# A nanobody against the helical face of a receiver domain

An exposed methionine sits on a helix of the target, a cyclic-phosphate processing Receiver domain-containing protein. It belongs to a hydrophobic patch of leucines and isoleucines bordered by charged and polar side chains.

Target sequence: MYLILNLLEVFMFLWLDDNRKPPEYVISTGKTYWAHDRDTFMKCINNHMKEIKEVSLDNDLGIKDFEGKDAFLIIEALLYSNNLNNLKTIYIHSHNSSAVDYMYSAKDSFKDKYNVDVILRRY

Starting nanobody (VHH) sequence: QLQLVESGGGLVQAGGSLRLSCTASGSTLFMGWFRQGPGKEREFVAYIDVGTGRTYYADSVKGRFTISRDNAKNTLYLQMNSLKSEDTAVYYCAAYYLDGHIMAFVWGKGTRVTVSS

Predicted starting complex, target first:
Amino acid sequence: MYLILNLLEVFMFLWLDDNRKPPEYVISTGKTYWAHDRDTFMKCINNHMKEIKEVSLDNDLGIKDFEGKDAFLIIEALLYSNNLNNLKTIYIHSHNSSAVDYMYSAKDSFKDKYNVDVILRRY
Amino acid sequence: QLQLVESGGGLVQAGGSLRLSCTASGSTLFMGWFRQGPGKEREFVAYIDVGTGRTYYADSVKGRFTISRDNAKNTLYLQMNSLKSEDTAVYYCAAYYLDGHIMAFVWGKGTRVTVSS
């Protein structure tokens, strides 16, 4: 088995949701990290900054002082400061229309400035 | 650890205005205001992205509150107009920042705002 290729190509899908586990279409992409709150989200960022390729955000996490839109804003700030350099796609899987409008309105700016796709993918 | 110092809280009549300030001891990624009313969860009020200057507001304060920042002074402001009794809360400054390569989050101690009828 050629382990060097596996180490060089291991990227992560970050799933942020307090209730719903990562679905099969996320798990099938490979390495998956399930964050449910600020602490688990920040641990993923701090431990896996260079590995994160895809993120999917729910907004309503059962607390009012950290929601998916906060995670989105953290990601934007990190991209602006030249971090998360392997991030390619942010999915929004929330049904909260106000939060979705907030995050999705940045779609063109994210593509233009960071070459990151912002995609609605509800289920 | 980054420190946040809030000021500007107080007692104000409904319909009045108040301006909160928060000074950070160093550079931040983004800053915001949260509030906790009596018997309630702490909730989002407003954010500003330090780099881009983009601002975001909770629906309950949109059009009445304005967040702004003086980047040279590392100072965050919240201008609160047309205050309502529902705005009574302890207001907390918050920031995300990088300490070397480690992202961290910090709350301020809070400043009390009381809106009387």

The complexes are computed models, and every binding outcome is a prediction drawn from them. Numbering runs sequentially along each chain and follows no antibody scheme. Each candidate is built from and compared with the parent, the best design up to that point.

## 1. Phe105Asn

The binder's Phe105 lies against target Arg38 and that exposed methionine, Met42. With asparagine there, predicted binding strength seems far lower than for the parent. The model finds no reliable placement for the nanobody, perhaps because a short polar amide offers too little hydrocarbon to cover these residues.

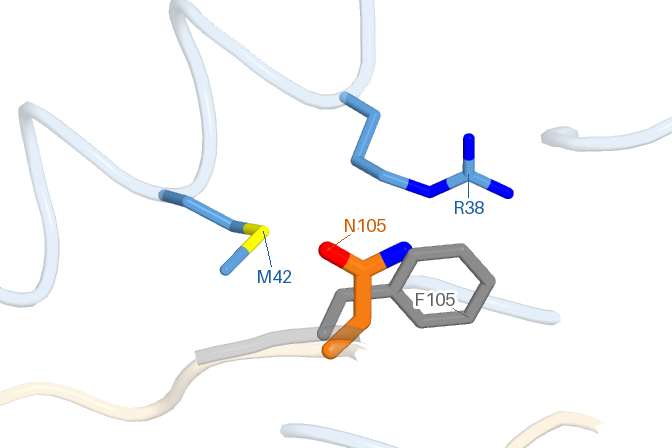
Phe105Asn laid onto the parent's pose, with the old side chain gray, the new one orange, and target Arg38 and Met42 blue. Here and below, any dashes link polar atoms that lie close in one sampled model; the text goes by what most predictions agree on, which may be fewer bonds.

## 2. Phe105Val

The same ring over target Arg38 and Met42 now becomes valine. This variant is predicted to engage the target far less strongly than the parent does. Its placement is again uncertain. Hydrophobicity alone appears insufficient, as valine branches close to the backbone and probably cannot reach across.

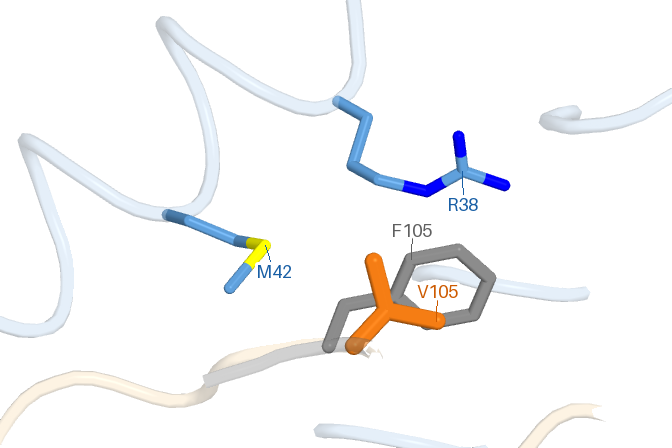
Phe105Val overlaid on the parent's pose, beside target Arg38 and Met42.

## 3. Ile102Thr

The binder's Ile102 only grazes target Asn46. Putting threonine there should make binding little different. Thr102 settles against Asn46, while binder Glu41 loses its contact with target Lys64. This looks like a peripheral position, and the starting design remains the parent.

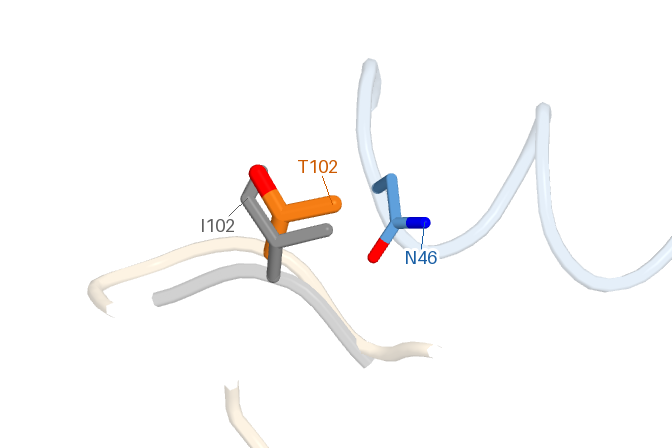
Ile102Thr next to target Asn46.

## 4. Tyr56Val/Ile102Leu/Met103Arg

In the parent, Tyr56 rests on target Tyr102, Ile102 brushes Asn46, and Met103 sits among target Met42, Ile45, Ile74 and Leu78. Computed binding strength for the triple variant is far below the parent's. No dependable pose emerges. Burying an arginine's charge in a hydrophobic patch is the obvious suspect, although the three substitutions are not separated.

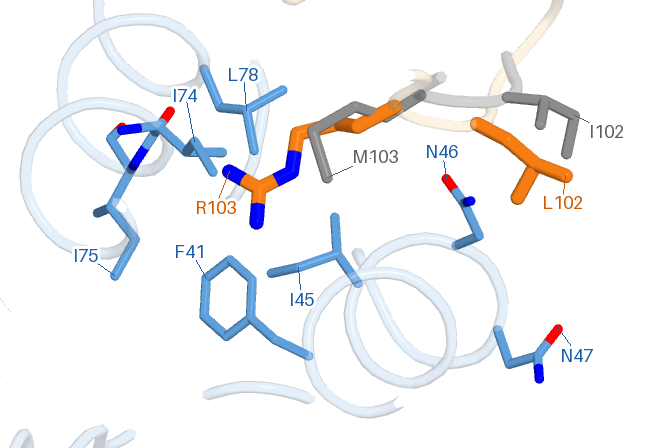
Met103Arg and Ile102Leu on the parent's pose, near target Ile45, Asn46, Ile74 and Leu78.

## 5. Thr55Ala/Tyr56Phe/Ile102Thr

The target's Tyr102 meets binder Thr55 lightly and Tyr56 more fully, while binder Ile102 skims target Asn46. The variant is expected to engage far less strongly than the parent. It cannot be placed with confidence. Since Ile102Thr is neutral alone, suspicion falls on the substitutions at 55 and 56, each of which removes a hydroxyl, but the contacts do not explain so large a loss.

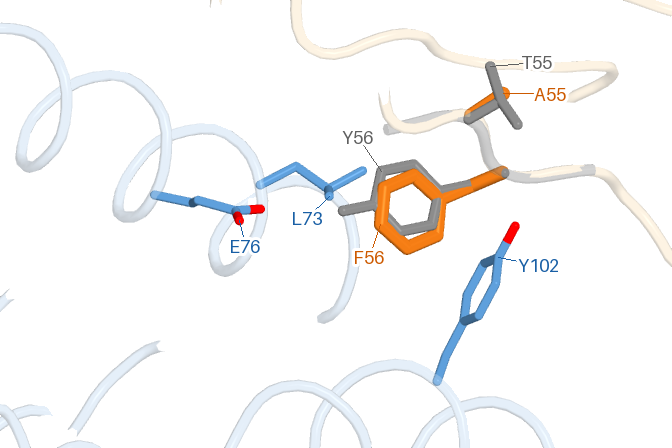
Tyr56Phe and Thr55Ala on the parent's pose, with target Leu73, Glu76 and Tyr102.

## 6. Tyr47Ile

The binder's Tyr47 lies across target Asp70 and Leu73 and hydrogen-bonds to the aspartate. Introducing isoleucine should make binding much weaker. The model no longer settles on a pose. Both ring and hydroxyl are gone, but shape may be the real difficulty, since a stiff, β-branched side chain has little freedom to extend toward Leu73.

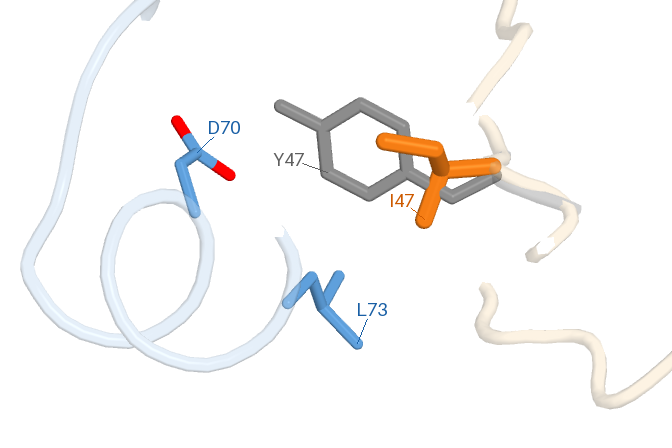
Tyr47Ile superposed on the parent's pose, facing target Asp70 and Leu73.

## 7. Met103Leu

The binder's Met103 contacts target Met42, Ile45, Ile74 and Leu78, and its backbone hydrogen-bonds to Asn46. Predicted binding strength with leucine seems higher than for the parent, so the substitution is carried forward. Leu103 keeps the backbone bond and the packing, except against Ile74. With no new partners, the gain may come from a less flexible side chain that costs less to immobilize.

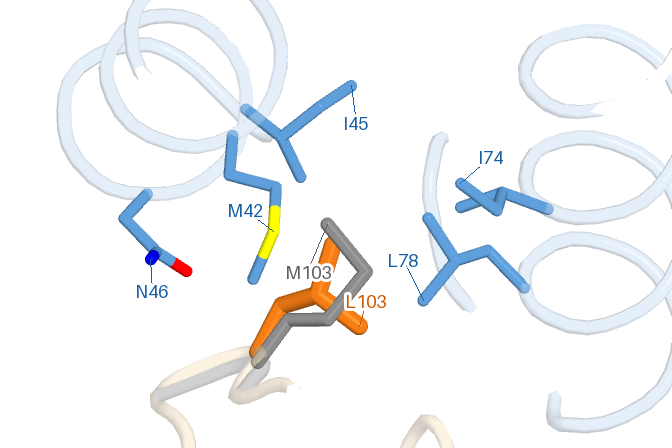
Met103Leu among target Met42, Ile45, Asn46, Ile74 and Leu78.

## 8. Asp49Val

The binder's Asp49 holds its negative charge close to that of target Glu76. The valine variant is predicted to engage more strongly than the parent, and takes its place. Val49 nestles against target Leu73 and Ala77, and binder Thr52 and Arg54 both gain packing against Glu76. The substitution probably does two jobs, removing a repulsion and covering nonpolar helix surface.

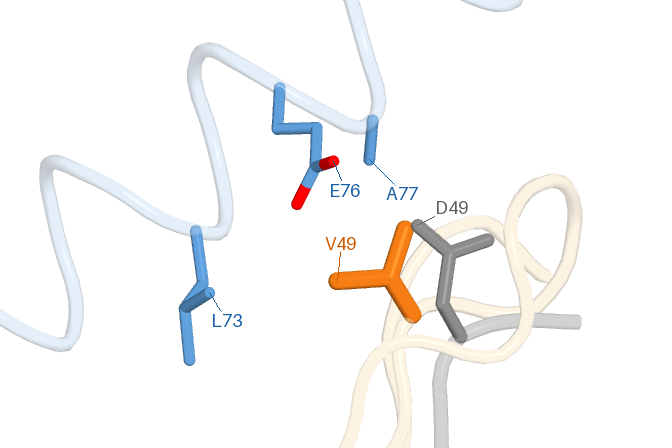
Asp49Val opposite target Leu73, Glu76 and Ala77.

## 9. Leu29Val/Gly51Leu/Ile102Met

The parent's Leu29 skims target Ala77, Leu78 and Ser81, its Gly51 backbone bonds to Tyr80, and its Ile102 grazes Asn46. Adding these substitutions should weaken binding. The new side chains rest on Ala77, Tyr80 and Asn46 respectively, but the backbone bond disappears, as does the packing of binder Thr52 on target Glu76 and of Arg54 on Leu73. Those losses may outweigh the added contact, though no single substitution can be blamed.

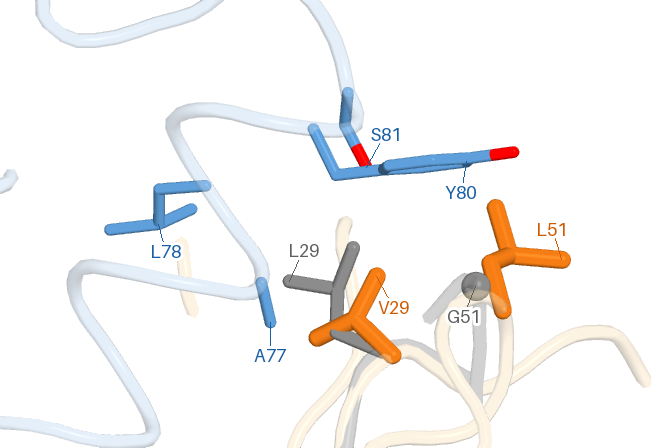
Leu29Val and Gly51Leu along target Ala77, Leu78, Tyr80 and Ser81.

## 10. Tyr56Phe/Ile102His/Leu103Thr

In this parent, Tyr56 touches target Lys69 and Tyr102, Ile102 just reaches Asn46, and Leu103 covers Met42 and Ile45. Modelled binding strength for the candidate is far lower than for the parent. Phe56 trades Lys69 for target Leu73, and His102 stays peripheral. Thr103 gains a hydrogen bond to Asn46 but gives up its hydrophobic contacts. That is plausibly a poor exchange, although Tyr56Phe, shared with candidate 5, may contribute.

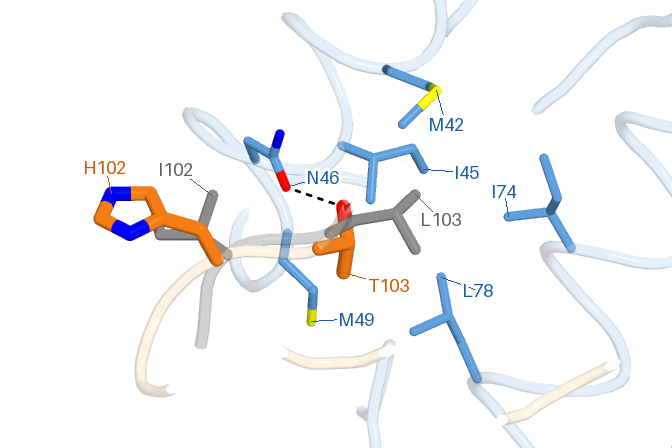
Leu103Thr and Ile102His near target Met42, Ile45 and Asn46.

## 11. Leu98Phe

The binder's Leu98 makes only glancing contact with target Leu78 and Asn83. The phenylalanine variant is expected to engage less strongly than the parent. Yet its ring lies against both residues and target Met49, and other contacts form too, although binder Arg54 leaves target Leu73. The contacts do not readily explain the result.

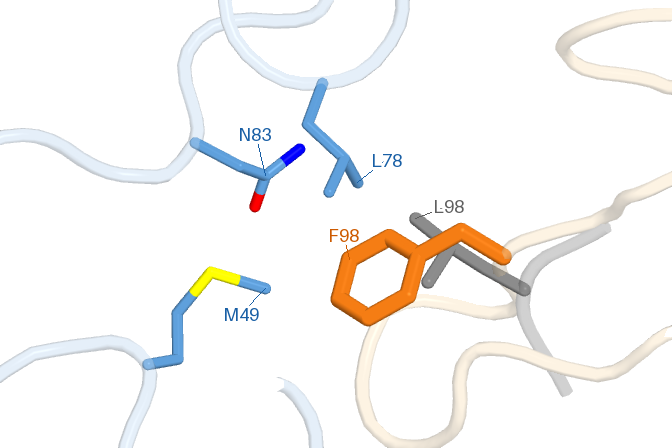
Leu98Phe beside target Met49, Leu78 and Asn83.

## 12. Thr52Leu

The binder's Thr52 fits against target Glu76 and Tyr80. Replacing it with leucine should make binding weaker. Leu52 has the same partners, while binder Arg54 again loses target Leu73. A small hydroxyl-bearing residue probably suits the space beside a carboxylate better than a larger hydrocarbon does.

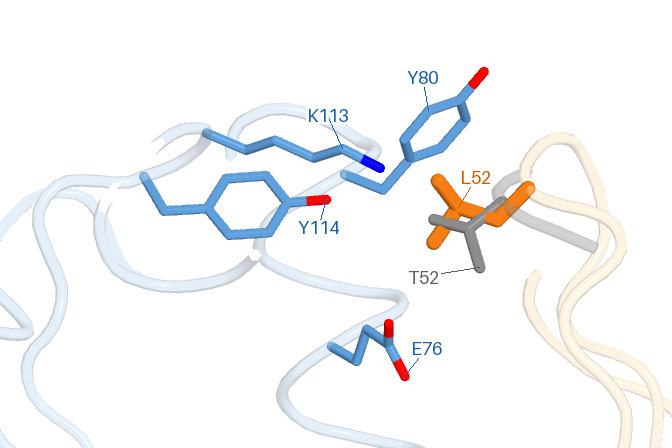
Thr52Leu with target Glu76, Tyr80, Lys113 and Tyr114.

## 13. Ile102Tyr

Tyrosine now replaces binder Ile102, which sits at the edge of target Asn46. Predicted binding strength seems level with the parent's, and the substitution is not kept. The ring makes fuller contact with Asn46, but as with threonine, covering this polar residue appears to be worth little.

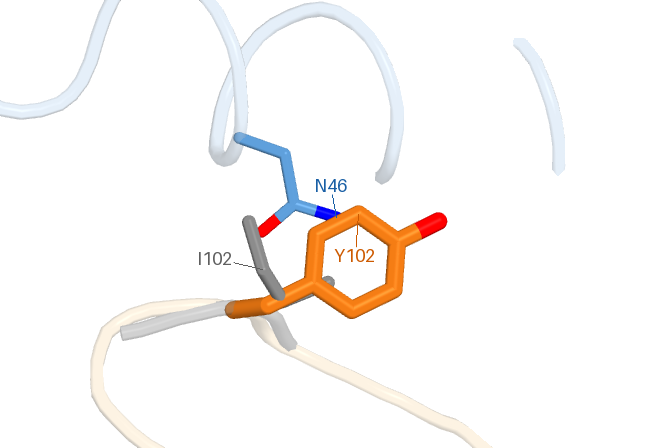
The binder's Ile102Tyr alongside target Asn46.

## 14. Gly51Trp/Arg54Ile/Phe105Gln

The parent's Gly51 bonds to target Tyr80, its Arg54 touches Leu73 and forms a salt bridge with Glu76, and its Phe105 covers Arg38 and Met42. This variant is predicted to engage less strongly than the parent. Trp51 leans on Tyr80 without the backbone bond, Ile54 finds no stable partner, and binder Val49 loses its packing. Gln105, a methylene longer than asparagine, keeps both contacts. The missing salt bridge is a likely cost, but it is not isolated.

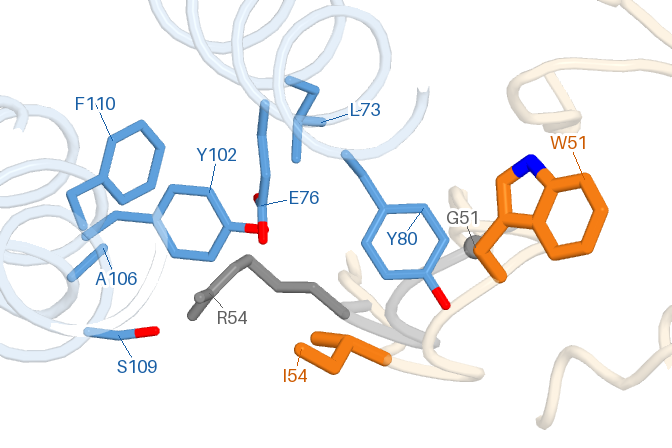
Arg54Ile and Gly51Trp facing target Leu73, Glu76, Tyr80 and their neighbors.

## 15. Ala104Val

The binder's Ala104 scarcely reaches target Met42. Substituting valine should leave binding about the same, so the parent stays. Val104 makes equally slight contact, which suggests that extra bulk here does not point into the hydrophobic patch.

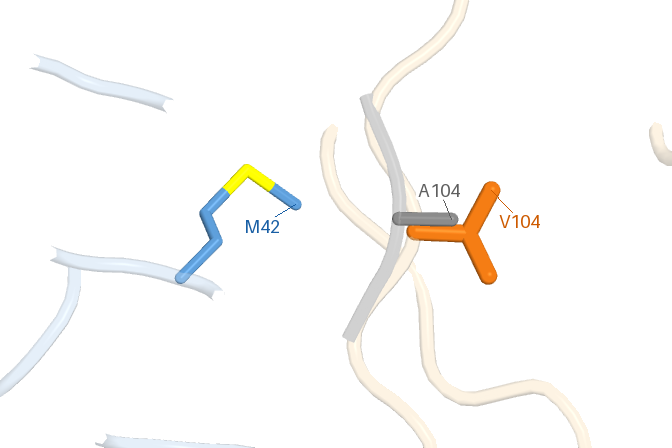
Ala104Val near target Met42.

## 16. Phe30Val/Tyr47Met/His101Gly

The parent's Phe30 lies on target Leu73 and Ile74, its Tyr47 bonds to Asp70 and covers Leu73, and its His101 brushes Asn46. Computed binding strength for this candidate is higher than for the parent, and all three substitutions are carried forward.

Val30 touches the target only lightly, Met47 keeps Leu73 but loses Asp70, and Gly101 has no lasting contact. Elsewhere, binder Phe44 gains a backbone-to-backbone hydrogen bond with target Lys64, and binder Thr52 bonds to Glu76. Slimmer side chains may let the nanobody seat better, with flexible methionine reaching where isoleucine might not. The credit belongs to the set, but the Asp70 bond appears dispensable in this setting.

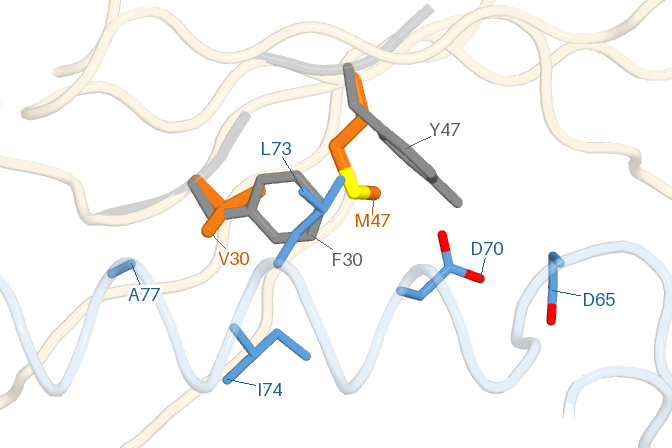
Tyr47Met and Phe30Val with target Asp65, Asp70, Leu73, Ile74 and Ala77.

## 17. Phe105Leu

In the new parent, Phe105 still covers target Arg38 and Met42. The leucine variant is expected to engage about as strongly, and phenylalanine is retained. Leu105 preserves both contacts, although binder Trp107 loses target Asp65. Set beside asparagine and valine, tested in an earlier parent, this suggests that the position needs nonpolar reach more than aromaticity.

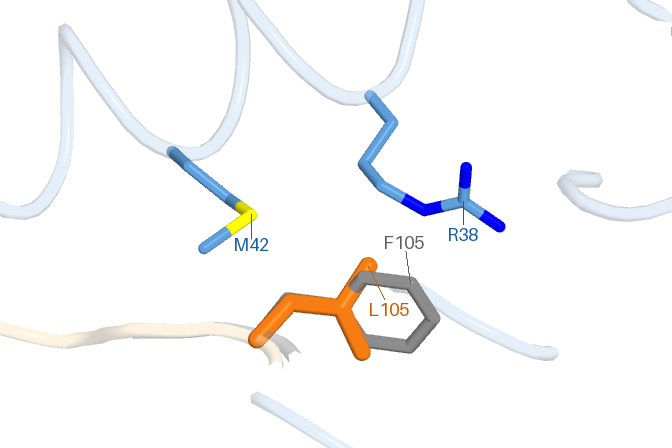
Phe105Leu against target Arg38 and Met42.

## 18. Tyr96Met

The binder's Tyr96 contacts target Arg38, Met42 and Ile74 and hydrogen-bonds to the arginine. Changing it to methionine should weaken binding. Met96 retains the two hydrophobic partners but loses Arg38 altogether. Tyrosine probably suits this boundary because it offers a ring to the patch and a hydroxyl to the charged rim.

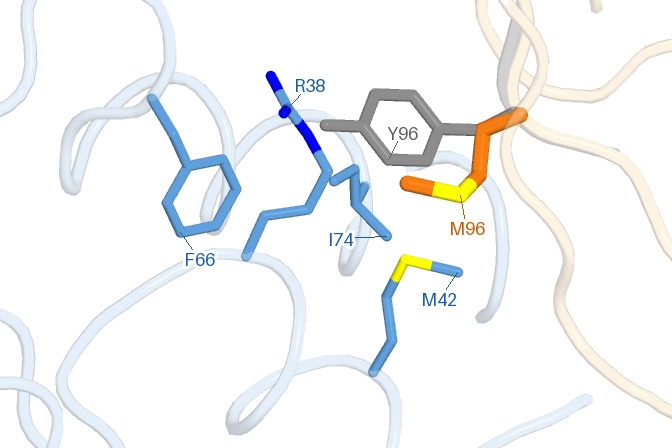
Tyr96Met among target Arg38, Met42, Phe66 and Ile74.

## 19. Gly51Glu

The binder's Gly51 hydrogen-bonds through its backbone to target Tyr80. With glutamate, predicted binding strength seems level with the parent's, so glycine stays. Glu51 lies against Tyr80, perhaps offsetting the loss of that bond and of the one from binder Thr52 to target Glu76. Glycine therefore does not appear essential here.

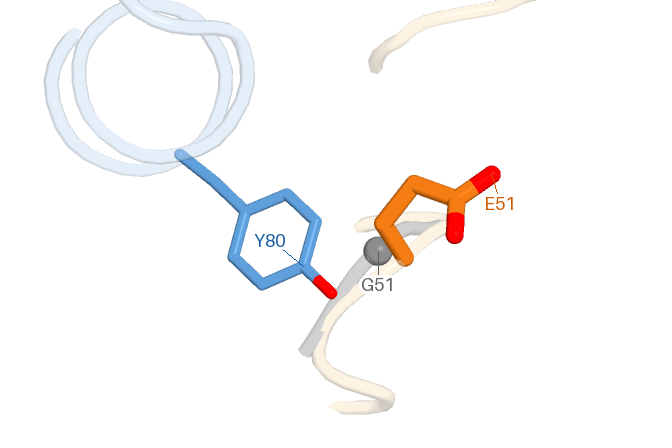
Gly51Glu beside target Tyr80.

## What the target asks of a binder

The best design is candidate 16, which carries Phe30Val/Tyr47Met/Asp49Val/His101Gly/Met103Leu. Its interface is modelled with confidence, and it is predicted to bind far better than the start.

Final sequence: QLQLVESGGGLVQAGGSLRLSCTASGSTLVMGWFRQGPGKEREFVAMIVVGTGRTYYADSVKGRFTISRDNAKNTLYLQMNSLKSEDTAVYYCAAYYLDGGILAFVWGKGTRVTVSS

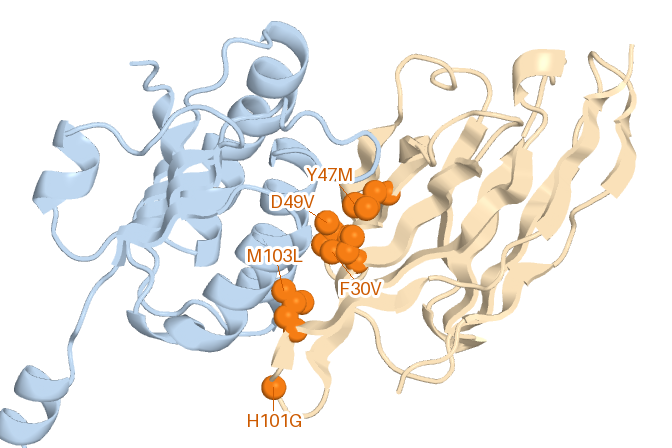
The whole final complex, with the target pale blue, the binder pale orange, and side chains that differ from the start as orange spheres.

The predictions favor a binder that covers target Met42, Ile45 and Ile74 and the adjoining Arg38. That means leucine at binder position 103, phenylalanine or leucine at 105, and tyrosine at 96 to bond to the arginine. Along target Leu73 and Ala77, they favor valine at 49 and accept methionine at 47 in company with Val30 and Gly101. Target Glu76 seems best met by a small polar residue at 52 and arginine at 54. Binder Tyr56 is prudent to keep, since every candidate that changes it is predicted to bind far worse, although none changes it alone.

The predictions argue against an acid at binder position 49, short side chains at 105, isoleucine at 47 and, less directly, polar or charged residues at 103. Added bulk brings no predicted gain at 102 or 104 and a loss at 52 or 98, so matching the local shape and charge appears to matter more than enlarging the contact.